# Side-chain choices for a minibinder against Hcp

Hcp is the tube protein of the type VI secretion system, and this version came from Verrucomicrobiaceae. The site combined strands, loops and a short helical stretch, faced by helices 2 and 4 of a 77-residue minibinder.

Target sequence: MFDAYLKIDGIPGECEDKGHEQWIQLLSFSHGVAQLGTNLGGGGNRGSSGKAEHQHFSFTKYVDKASPKLNLHCSNGQNLKKVTVEVCRQVDSRIAYLTYTFEPCLVSSVQIGGSTQGDDRPVEQVSFNYTKVEWKYTEVSKDNTPGGDTMAHWDLSTNTGG

Starting binder: QSVEEILRRVDRDPGMPPVRVYRALKEALARVEREPFSRRELRRFRRLARRVRRRHPKAKDNAEMLLAYIGRAERRQ

Predicted structure:
């Protein structure tokens, strides 16, 4: 069991959880990076290692006070300066063990939906592109104390990372 | 409207309202991600996007993001 939270600089949500006040609480999220090979042909040496695919970051949330601004940014194309995602263990940890940082971001889609038959509130799906991403993993011991961090980043504008 | 036409229109109008520039650059980005383009076309888009970045400073971050995605598409050739 885990909780996920998302912060957009300048666009508060309605989360009341201690440590994540005014964040957006996520119902779900997905992100991935894949390396697509091109060396399956006879030549075998053209650009195969340079074709990393970064997915848009995609998430779902209940409609809240962030929703109008997210729709506006999607409509007008104005960037978000920074988006932070923190994933916390619900049972064992008050410390984020997985953190994404994206900057800048462009909202690529917002979809709102729901049914008055069984749904409590409308849910929206949001996705965004980015120029830079950082992944941070924090080891958390059995006594819920933070351990070491492992970090990596990628910059799509320079095609470099570390 | 082609990606080149979108970018040329923005490039030719340095007084274009920022909201129109943002929308144009977002459309171009989506097209670059979704559609195959030749290496020559991508180089042309890159040259135009650099001029747009210079001529539309309020959209600098949007233009830089488009340039990043054009570069990614060029490397995938």
């Amino acid at each position: 069991m885990f909780d996920a939270y998302l912060k957009i600089d300048g666009i508060p949500g309605e989360c009341e959880d201690k440590g994540h006040e005014q964040w957006i609480q996520l119902l779900s999220f997905s992100h991935g990076v894949a390396q697509l090979g091109t060396n399956l042909g006879g030549g075998g040496n053209r650009g195969s290692s340079g074709k990393a695919e970064h997915q848009h970051f995609s998430f779902t949330k209940y409609v809240d006070k962030a929703s109008p601004k997210l729709n506006l940014h999607c409509s007008n194309g104005q960037n978000l300066k920074k988006v932070t995602v923190e994933v916390c263990r619900q049972v064992d940890s008050r410390i984020a063990y997985l953190t994404y940082t994206f900057e800048p971001c462009l909202v690529s889609s917002v979809q709102i939906g729901g049914s008055t038959q069984g749904d409590d509130r409308p849910v929206e799906q949001v996705s965004f592109n980015y120029t830079k991403v950082e992944w941070k993993y924090t080891e958390v011991s059995k006594d819920n104390t933070p351990g070491g961090d492992t970090m990596a980043h990628w910059d799509l504008s320079t095609n470099t990372g570390g | 409207q082609s990606v080149e036409e979108i970018l040329r229109r923005v490039d030719r109008d340095p007084g274009m309202p920022p909201v129109r520039v943002y929308r144009a650059l977002k459309e171009a980005l989506a097209r670059v991600e979704r559609e195959p383009f030749s290496r020559r076309e991508l180089r042309r888009f890159r040259r135009l996007a650099r001029r747009v970045r210079r001529r539309h400073p309020k959209a600098k971050d949007n233009a830089e993001m488009l340039l990043a995605y054009i570069g990614r598409a060029e490397r995938r050739q």

All structures and binding changes were computed, and none was checked by measurement. Each mutant was built on, and compared with, the best design so far, called the template. Residues marked "target" belong to Hcp, and all others to the binder.

## Helix 2 and its neighbors

The first edit was E33D. Glu33 had hydrogen-bonded to target His56 and Asn129. Predicted binding went up, and the mutant became the template. Asp33 kept only the histidine bond, while Leu29 settled against target Leu106. That packing may have helped, though the contacts did not clearly explain the gain.

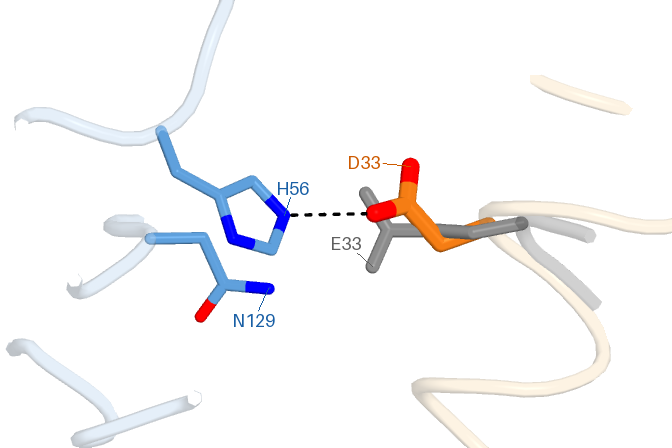
E33D beside target His56 and Asn129, with the old side chain gray, the new one orange and target residues blue. Here and below, any dashes link polar atoms that lie close in one sampled model; the text follows the consensus of the predictions, so the two can differ.

Y22W/R72M changed Tyr22, which lay against target Gly77 and Gln78, and Arg72, which grazed target Ala52, His54 and Leu156. The models suggested tighter binding, and both edits were kept. Trp22 also covered target Asn76, while Met72 only brushed target Leu156. Tyr69 switched its hydrogen bond from the target Tyr130 backbone to target Asn129, and Leu29's new packing faded. The broader ring plausibly helped, but neither edit was tested separately.

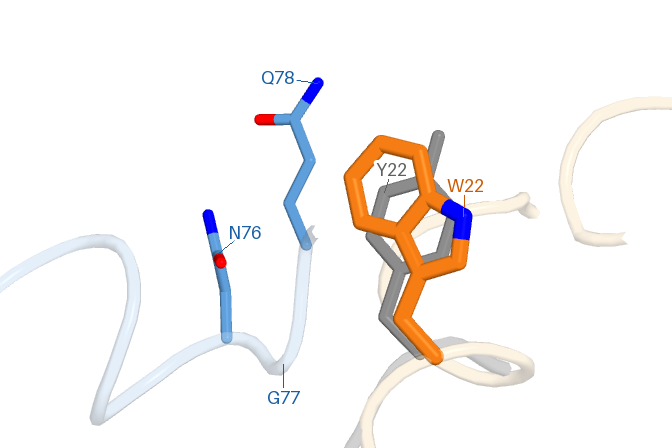
Y22W with target Asn76, Gly77 and Gln78.

L29G removed a side chain that only skimmed target Leu106 and Asn129. Predicted affinity fell sharply. Gly29 made no lasting contact, and Tyr69 came away from target Leu156. Leucine may have supported the surrounding packing, and glycine also tends to destabilize helices.

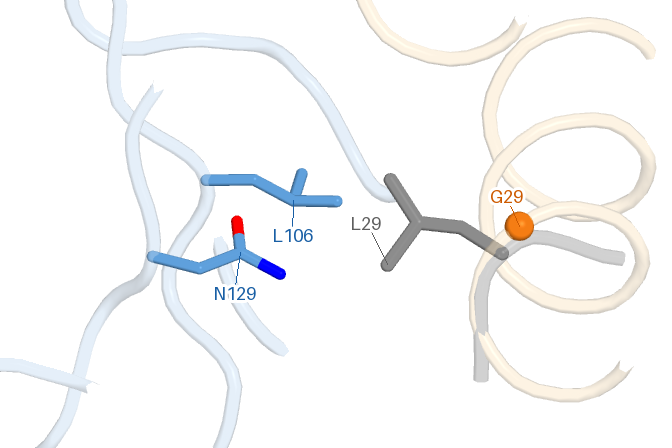
L29G with target Leu106 and Asn129.

K26D replaced a lysine that hydrogen-bonded to the backbone of target Cys74 and Val107 and rested on target Gly77 and Leu106. It appeared to impair modeled binding severely, and no reliable complex emerged. Lysine's long arm can deliver a positive charge to backbone carbonyls, which a short, negative aspartate would probably repel.

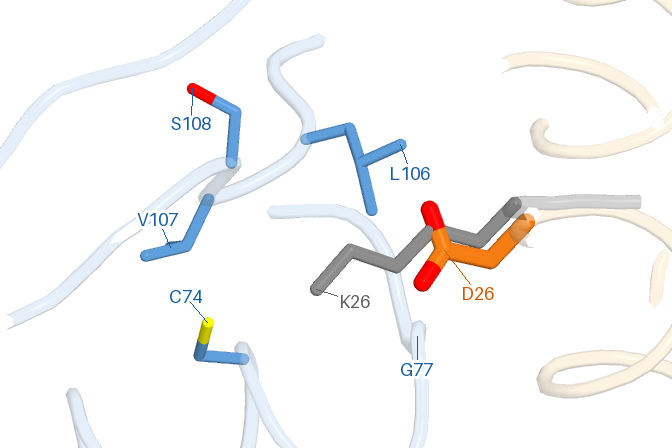
K26D with target Cys74, Gly77, Leu106, Val107 and Ser108.

## Across the two contact helices

R23M/Y69F altered Arg23, which leaned on target Asn76, and Tyr69, which bonded to target Asn129 and packed against it and target Leu156. With these edits, the binder's hold was expected to loosen. Met23 preserved its contact, but Phe69 kept only the asparagine packing, and Lys26 lost its bond to target Cys74. The missing tyrosine hydroxyl was one possible cause.

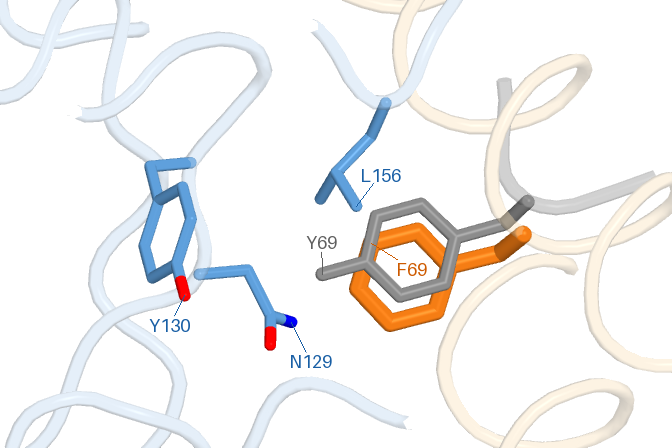
Y69F with target Asn129, Tyr130 and Leu156.

A68N/Y69R/R75K changed Tyr69 again, along with Ala68, which sat against target Leu156 and Ser157, and Arg75, against target Lys51 and Asn159. Predicted binding went down steeply. Asn68 retained only the leucine contact, while Arg69 and Lys75 bonded to the backbone of target His54 and Lys51, respectively. Trp22 and Lys26 both lost contacts, suggesting that the whole binder had shifted.

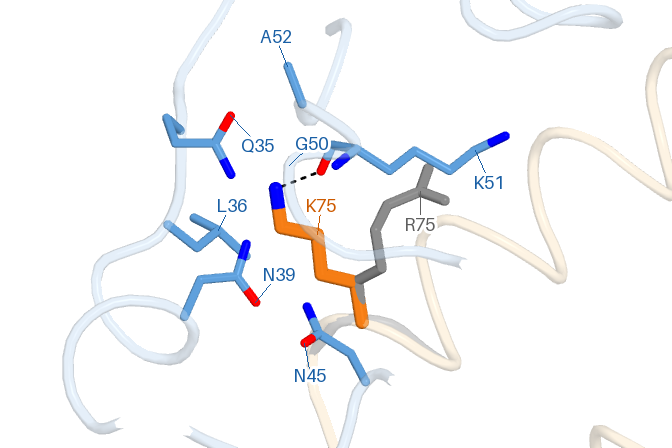
R75K with target residues including Gly50, Lys51 and Ala52, the old binder laid onto the new pose.

L29T revisited the leucine lightly touching target Leu106 and Asn129. In the model, this mutant bound far less tightly than the template. Thr29 merely grazed the asparagine, Tyr69 lost its bond there and its packing on target Leu156, and Asn62 lost a bond to target Asn79. Like glycine, threonine may have been too small, and too poor a helix former, to support these contacts.

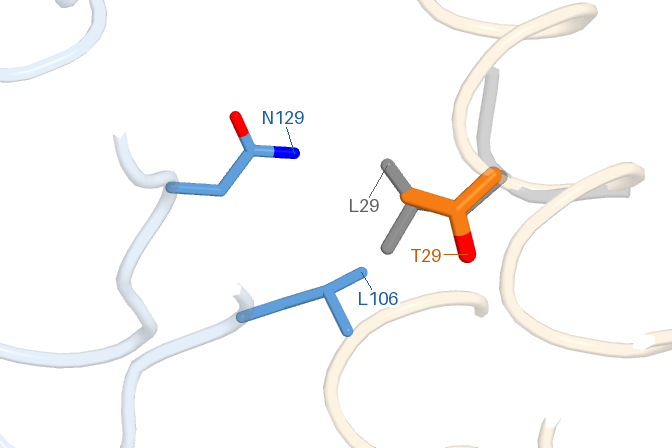
L29T with target Leu106 and Asn129.

K26S/R76H replaced the backbone-binding Lys26 and also Arg76, which formed a salt bridge with target Glu53. Computed affinity was much lower. Ser26 scarcely reached target Gly77 and Leu106, and His76 lay against target Lys51. Both positions had lost their polar links, and either loss could have contributed.

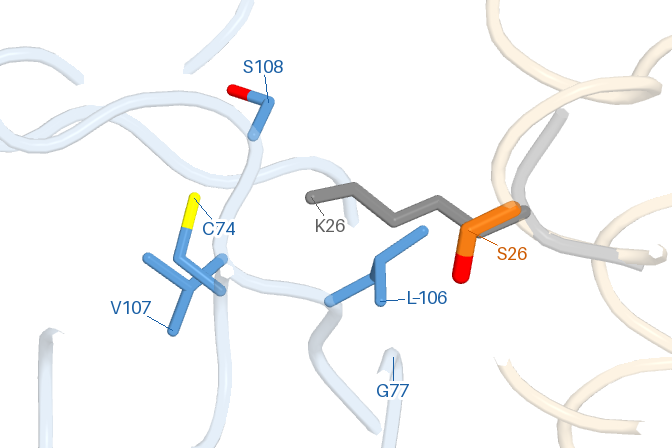
K26S with target Cys74, Gly77, Leu106, Val107 and Ser108.

L29N/M65S/A68P changed Leu29 and Ala68, with the contacts described above, plus Met65, which nestled among target Pro104, Cys105, Leu106, Asn129 and Tyr130. The edits appeared to weaken modeled binding greatly, leaving no dependable placement. Small polar residues probably left gaps, and proline may have disrupted helix 4.

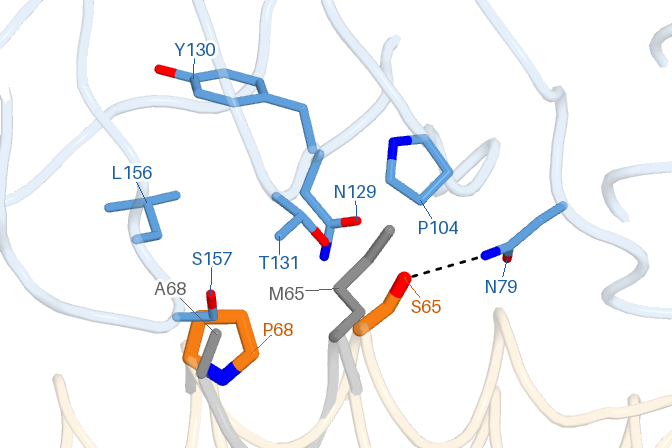
M65S and A68P with target residues including Pro104, Tyr130, Leu156 and Ser157.

R23H/K26Q/M65F altered Arg23 at target Asn76, Lys26 at the target backbone and Met65 in its broad patch. The hold was predicted to loosen drastically, and the binder could not be placed with confidence. Glutamine lacked lysine's charge and rigid phenylalanine might have fitted poorly, but their effects could not be separated.

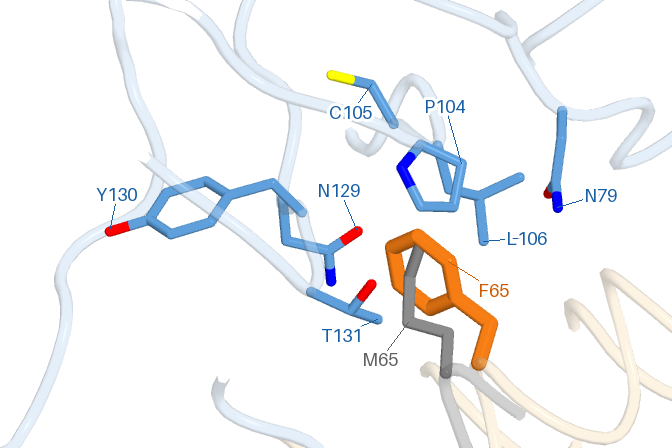
M65F with target residues including Pro104, Cys105, Leu106 and Tyr130.

## The two ends of the helix 2 face

W22R exchanged the ring covering target Asn76, Gly77 and Gln78. Predicted binding went down. Arg22 no longer touched the asparagine, Lys26 left target Gly77, and Asn62 lost its bond to target Asn79. A flexible, charged chain probably covered this surface less well than a flat ring.

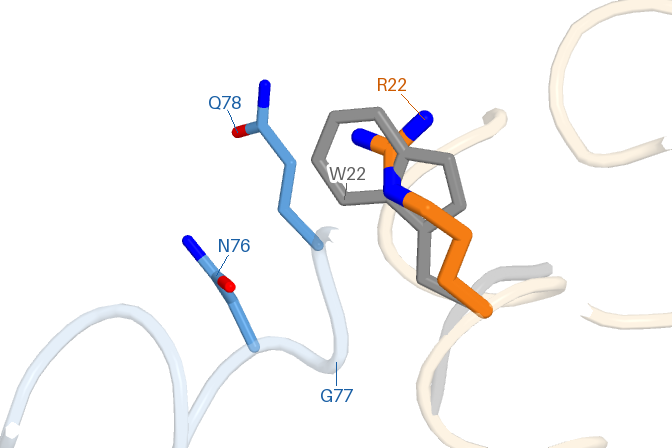
W22R with target Asn76, Gly77 and Gln78.

W22R/D33A repeated that edit and also replaced Asp33, the partner of target His56. The models suggested much weaker binding than the template's. The same losses recurred, and Ala33 made no stable contact. Since W22R alone had cost less, the histidine bond probably mattered.

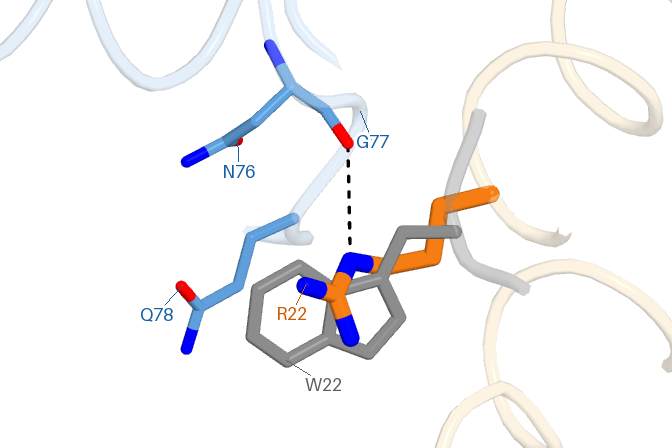
W22R, from the double mutant, with target Asn76, Gly77 and Gln78.

D33Q/K58E/E64I changed that same His56 partner, together with Lys58 and Glu64, neither of which consistently touched the target. Predicted affinity rose, and this mutant became the template. Gln33 bonded to both target His56 and Asn129, Ile64 brushed target Thr131 and Ser157, and Glu58 stayed clear. Leu29 and Met72 packed more closely, and Tyr69 regained the target Tyr130 backbone. Glutamine's amide, which both donates and accepts hydrogen bonds, may have helped, but no edit could be credited alone.

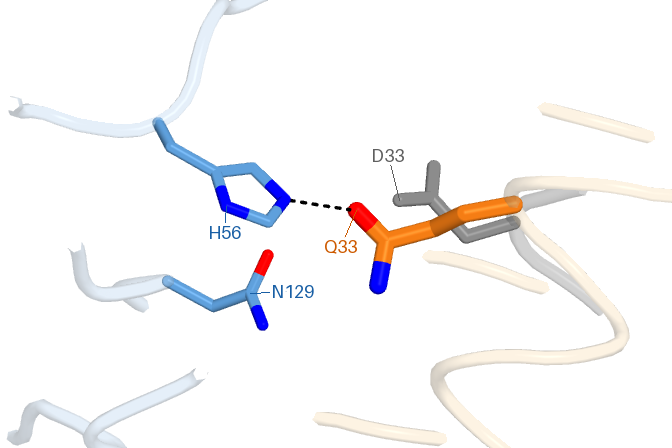
D33Q with target His56 and Asn129.

## Helix 4 and the facing positions

W22T/R75Y replaced Trp22, spread over target Asn76 to Gln78, and Arg75, resting on target Asn159. The pair appeared to impair modeled binding severely, and no trustworthy pose resulted. Threonine probably covered too little surface, though the tyrosine's role remained unknown.

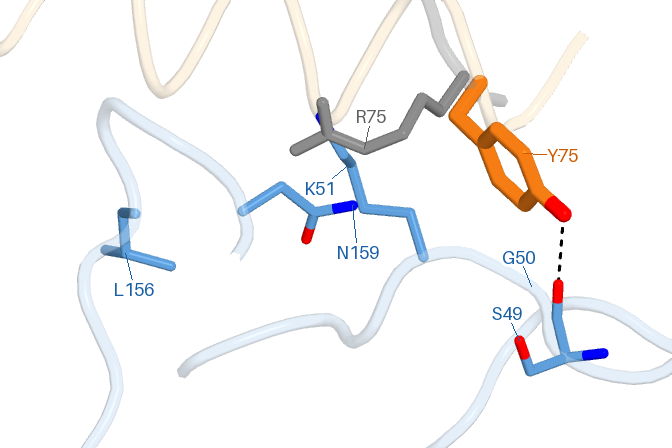
R75Y with target residues including Lys51, Leu156 and Asn159.

W22T/D61L/R75H changed both positions again, plus Asp61, which lay against target Pro104. The hold was expected to loosen greatly, and the binding arrangement was again uncertain. The shared W22T was a plausible cause, but both mutants had also lost Arg75.

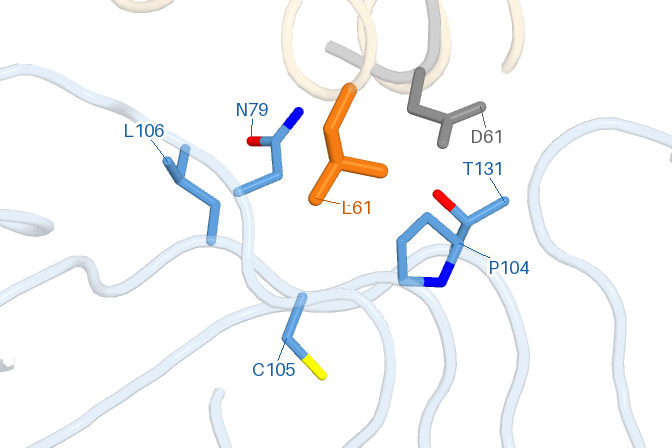
D61L with target residues including Asn79, Pro104 and Thr131.

R23K/N62V/A68I altered Arg23 at target Asn76, Ala68 at target Leu156 and Ser157, and Asn62, which bonded to target Asn79 and the target Gly77 backbone. Predicted binding dropped steeply, with no convincing complex. Valine's side chain could not make those bonds, and isoleucine may have crowded the space alanine had filled.

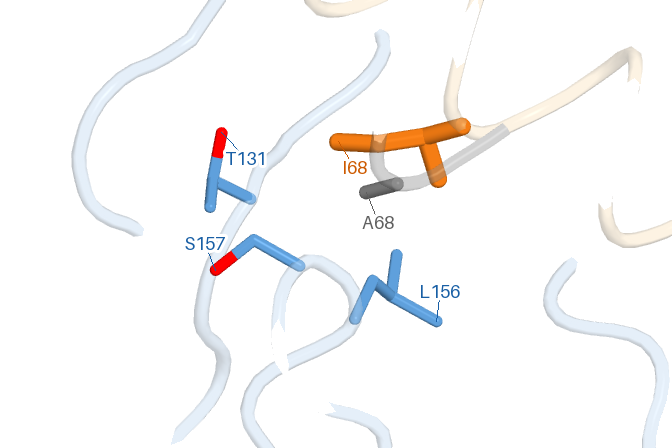
A68I with target Thr131, Leu156 and Ser157.

L29V/D61S changed Leu29, now packed on target Asn129, and Asp61, on target Pro104. In the model, the mutant bound far less tightly. Val29 rested on target Leu106, and Ser61 bonded to target Asn79, which Asn62 now reached through a backbone bond. Lys26 lost its bond to target Cys74, and Met65 left target Asn129. The result fitted a preference for leucine at position 29, although D61S could have contributed.

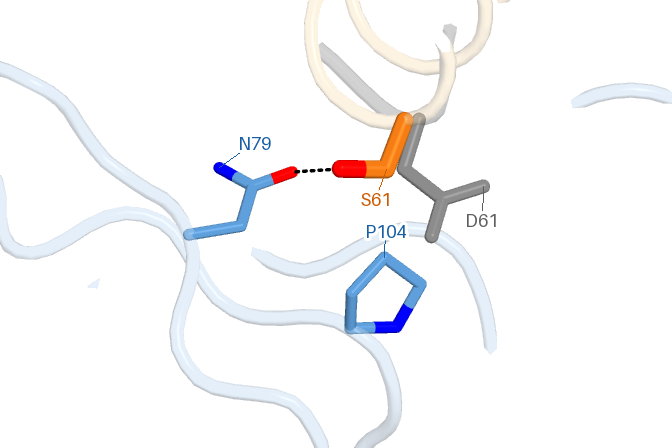
D61S with target Asn79 and Pro104.

## The whole interface

The best design was the D33Q/K58E/E64I mutant, carrying Y22W/E33Q/K58E/E64I/R72M relative to the start. It was predicted to bind far better than the starting binder, with a confidently modeled interface.

Final binder: QSVEEILRRVDRDPGMPPVRVWRALKEALARVQREPFSRRELRRFRRLARRVRRRHPEAKDNAIMLLAYIGMAERRQ

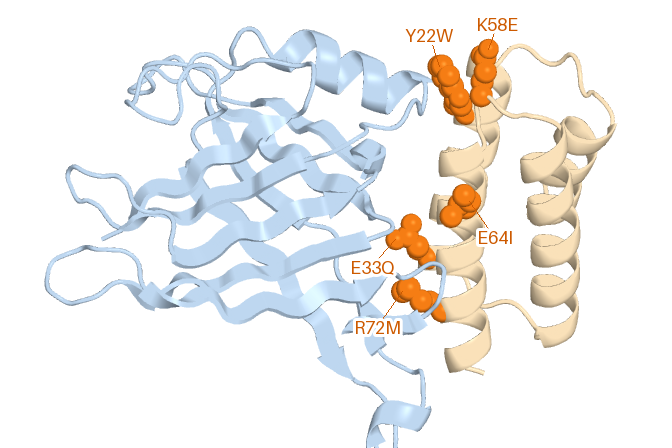
The final complex, with the target pale blue, the binder pale orange and side chains that differ from the start as orange spheres.

On helix 2, the predictions favored a broad aromatic ring at 22 over target Asn76 to Gln78, lysine at 26 reaching the target backbone, leucine at 29 despite its modest contacts, and a hydrogen-bonding partner for target His56 at 33.

On helix 4, the evidence came only from combined edits. It favored keeping polar Asn62, flexible and nonpolar Met65, small Ala68, Tyr69 with its ring and hydroxyl, and the arginines at 75 and 76, the latter paired with target Glu53.

The predictions argued against shortening the side chains at 26 or 29, giving up the ring at 22, or removing the polar group at 33. Even new hydrogen bonds did not rescue mutants that disturbed these established contacts.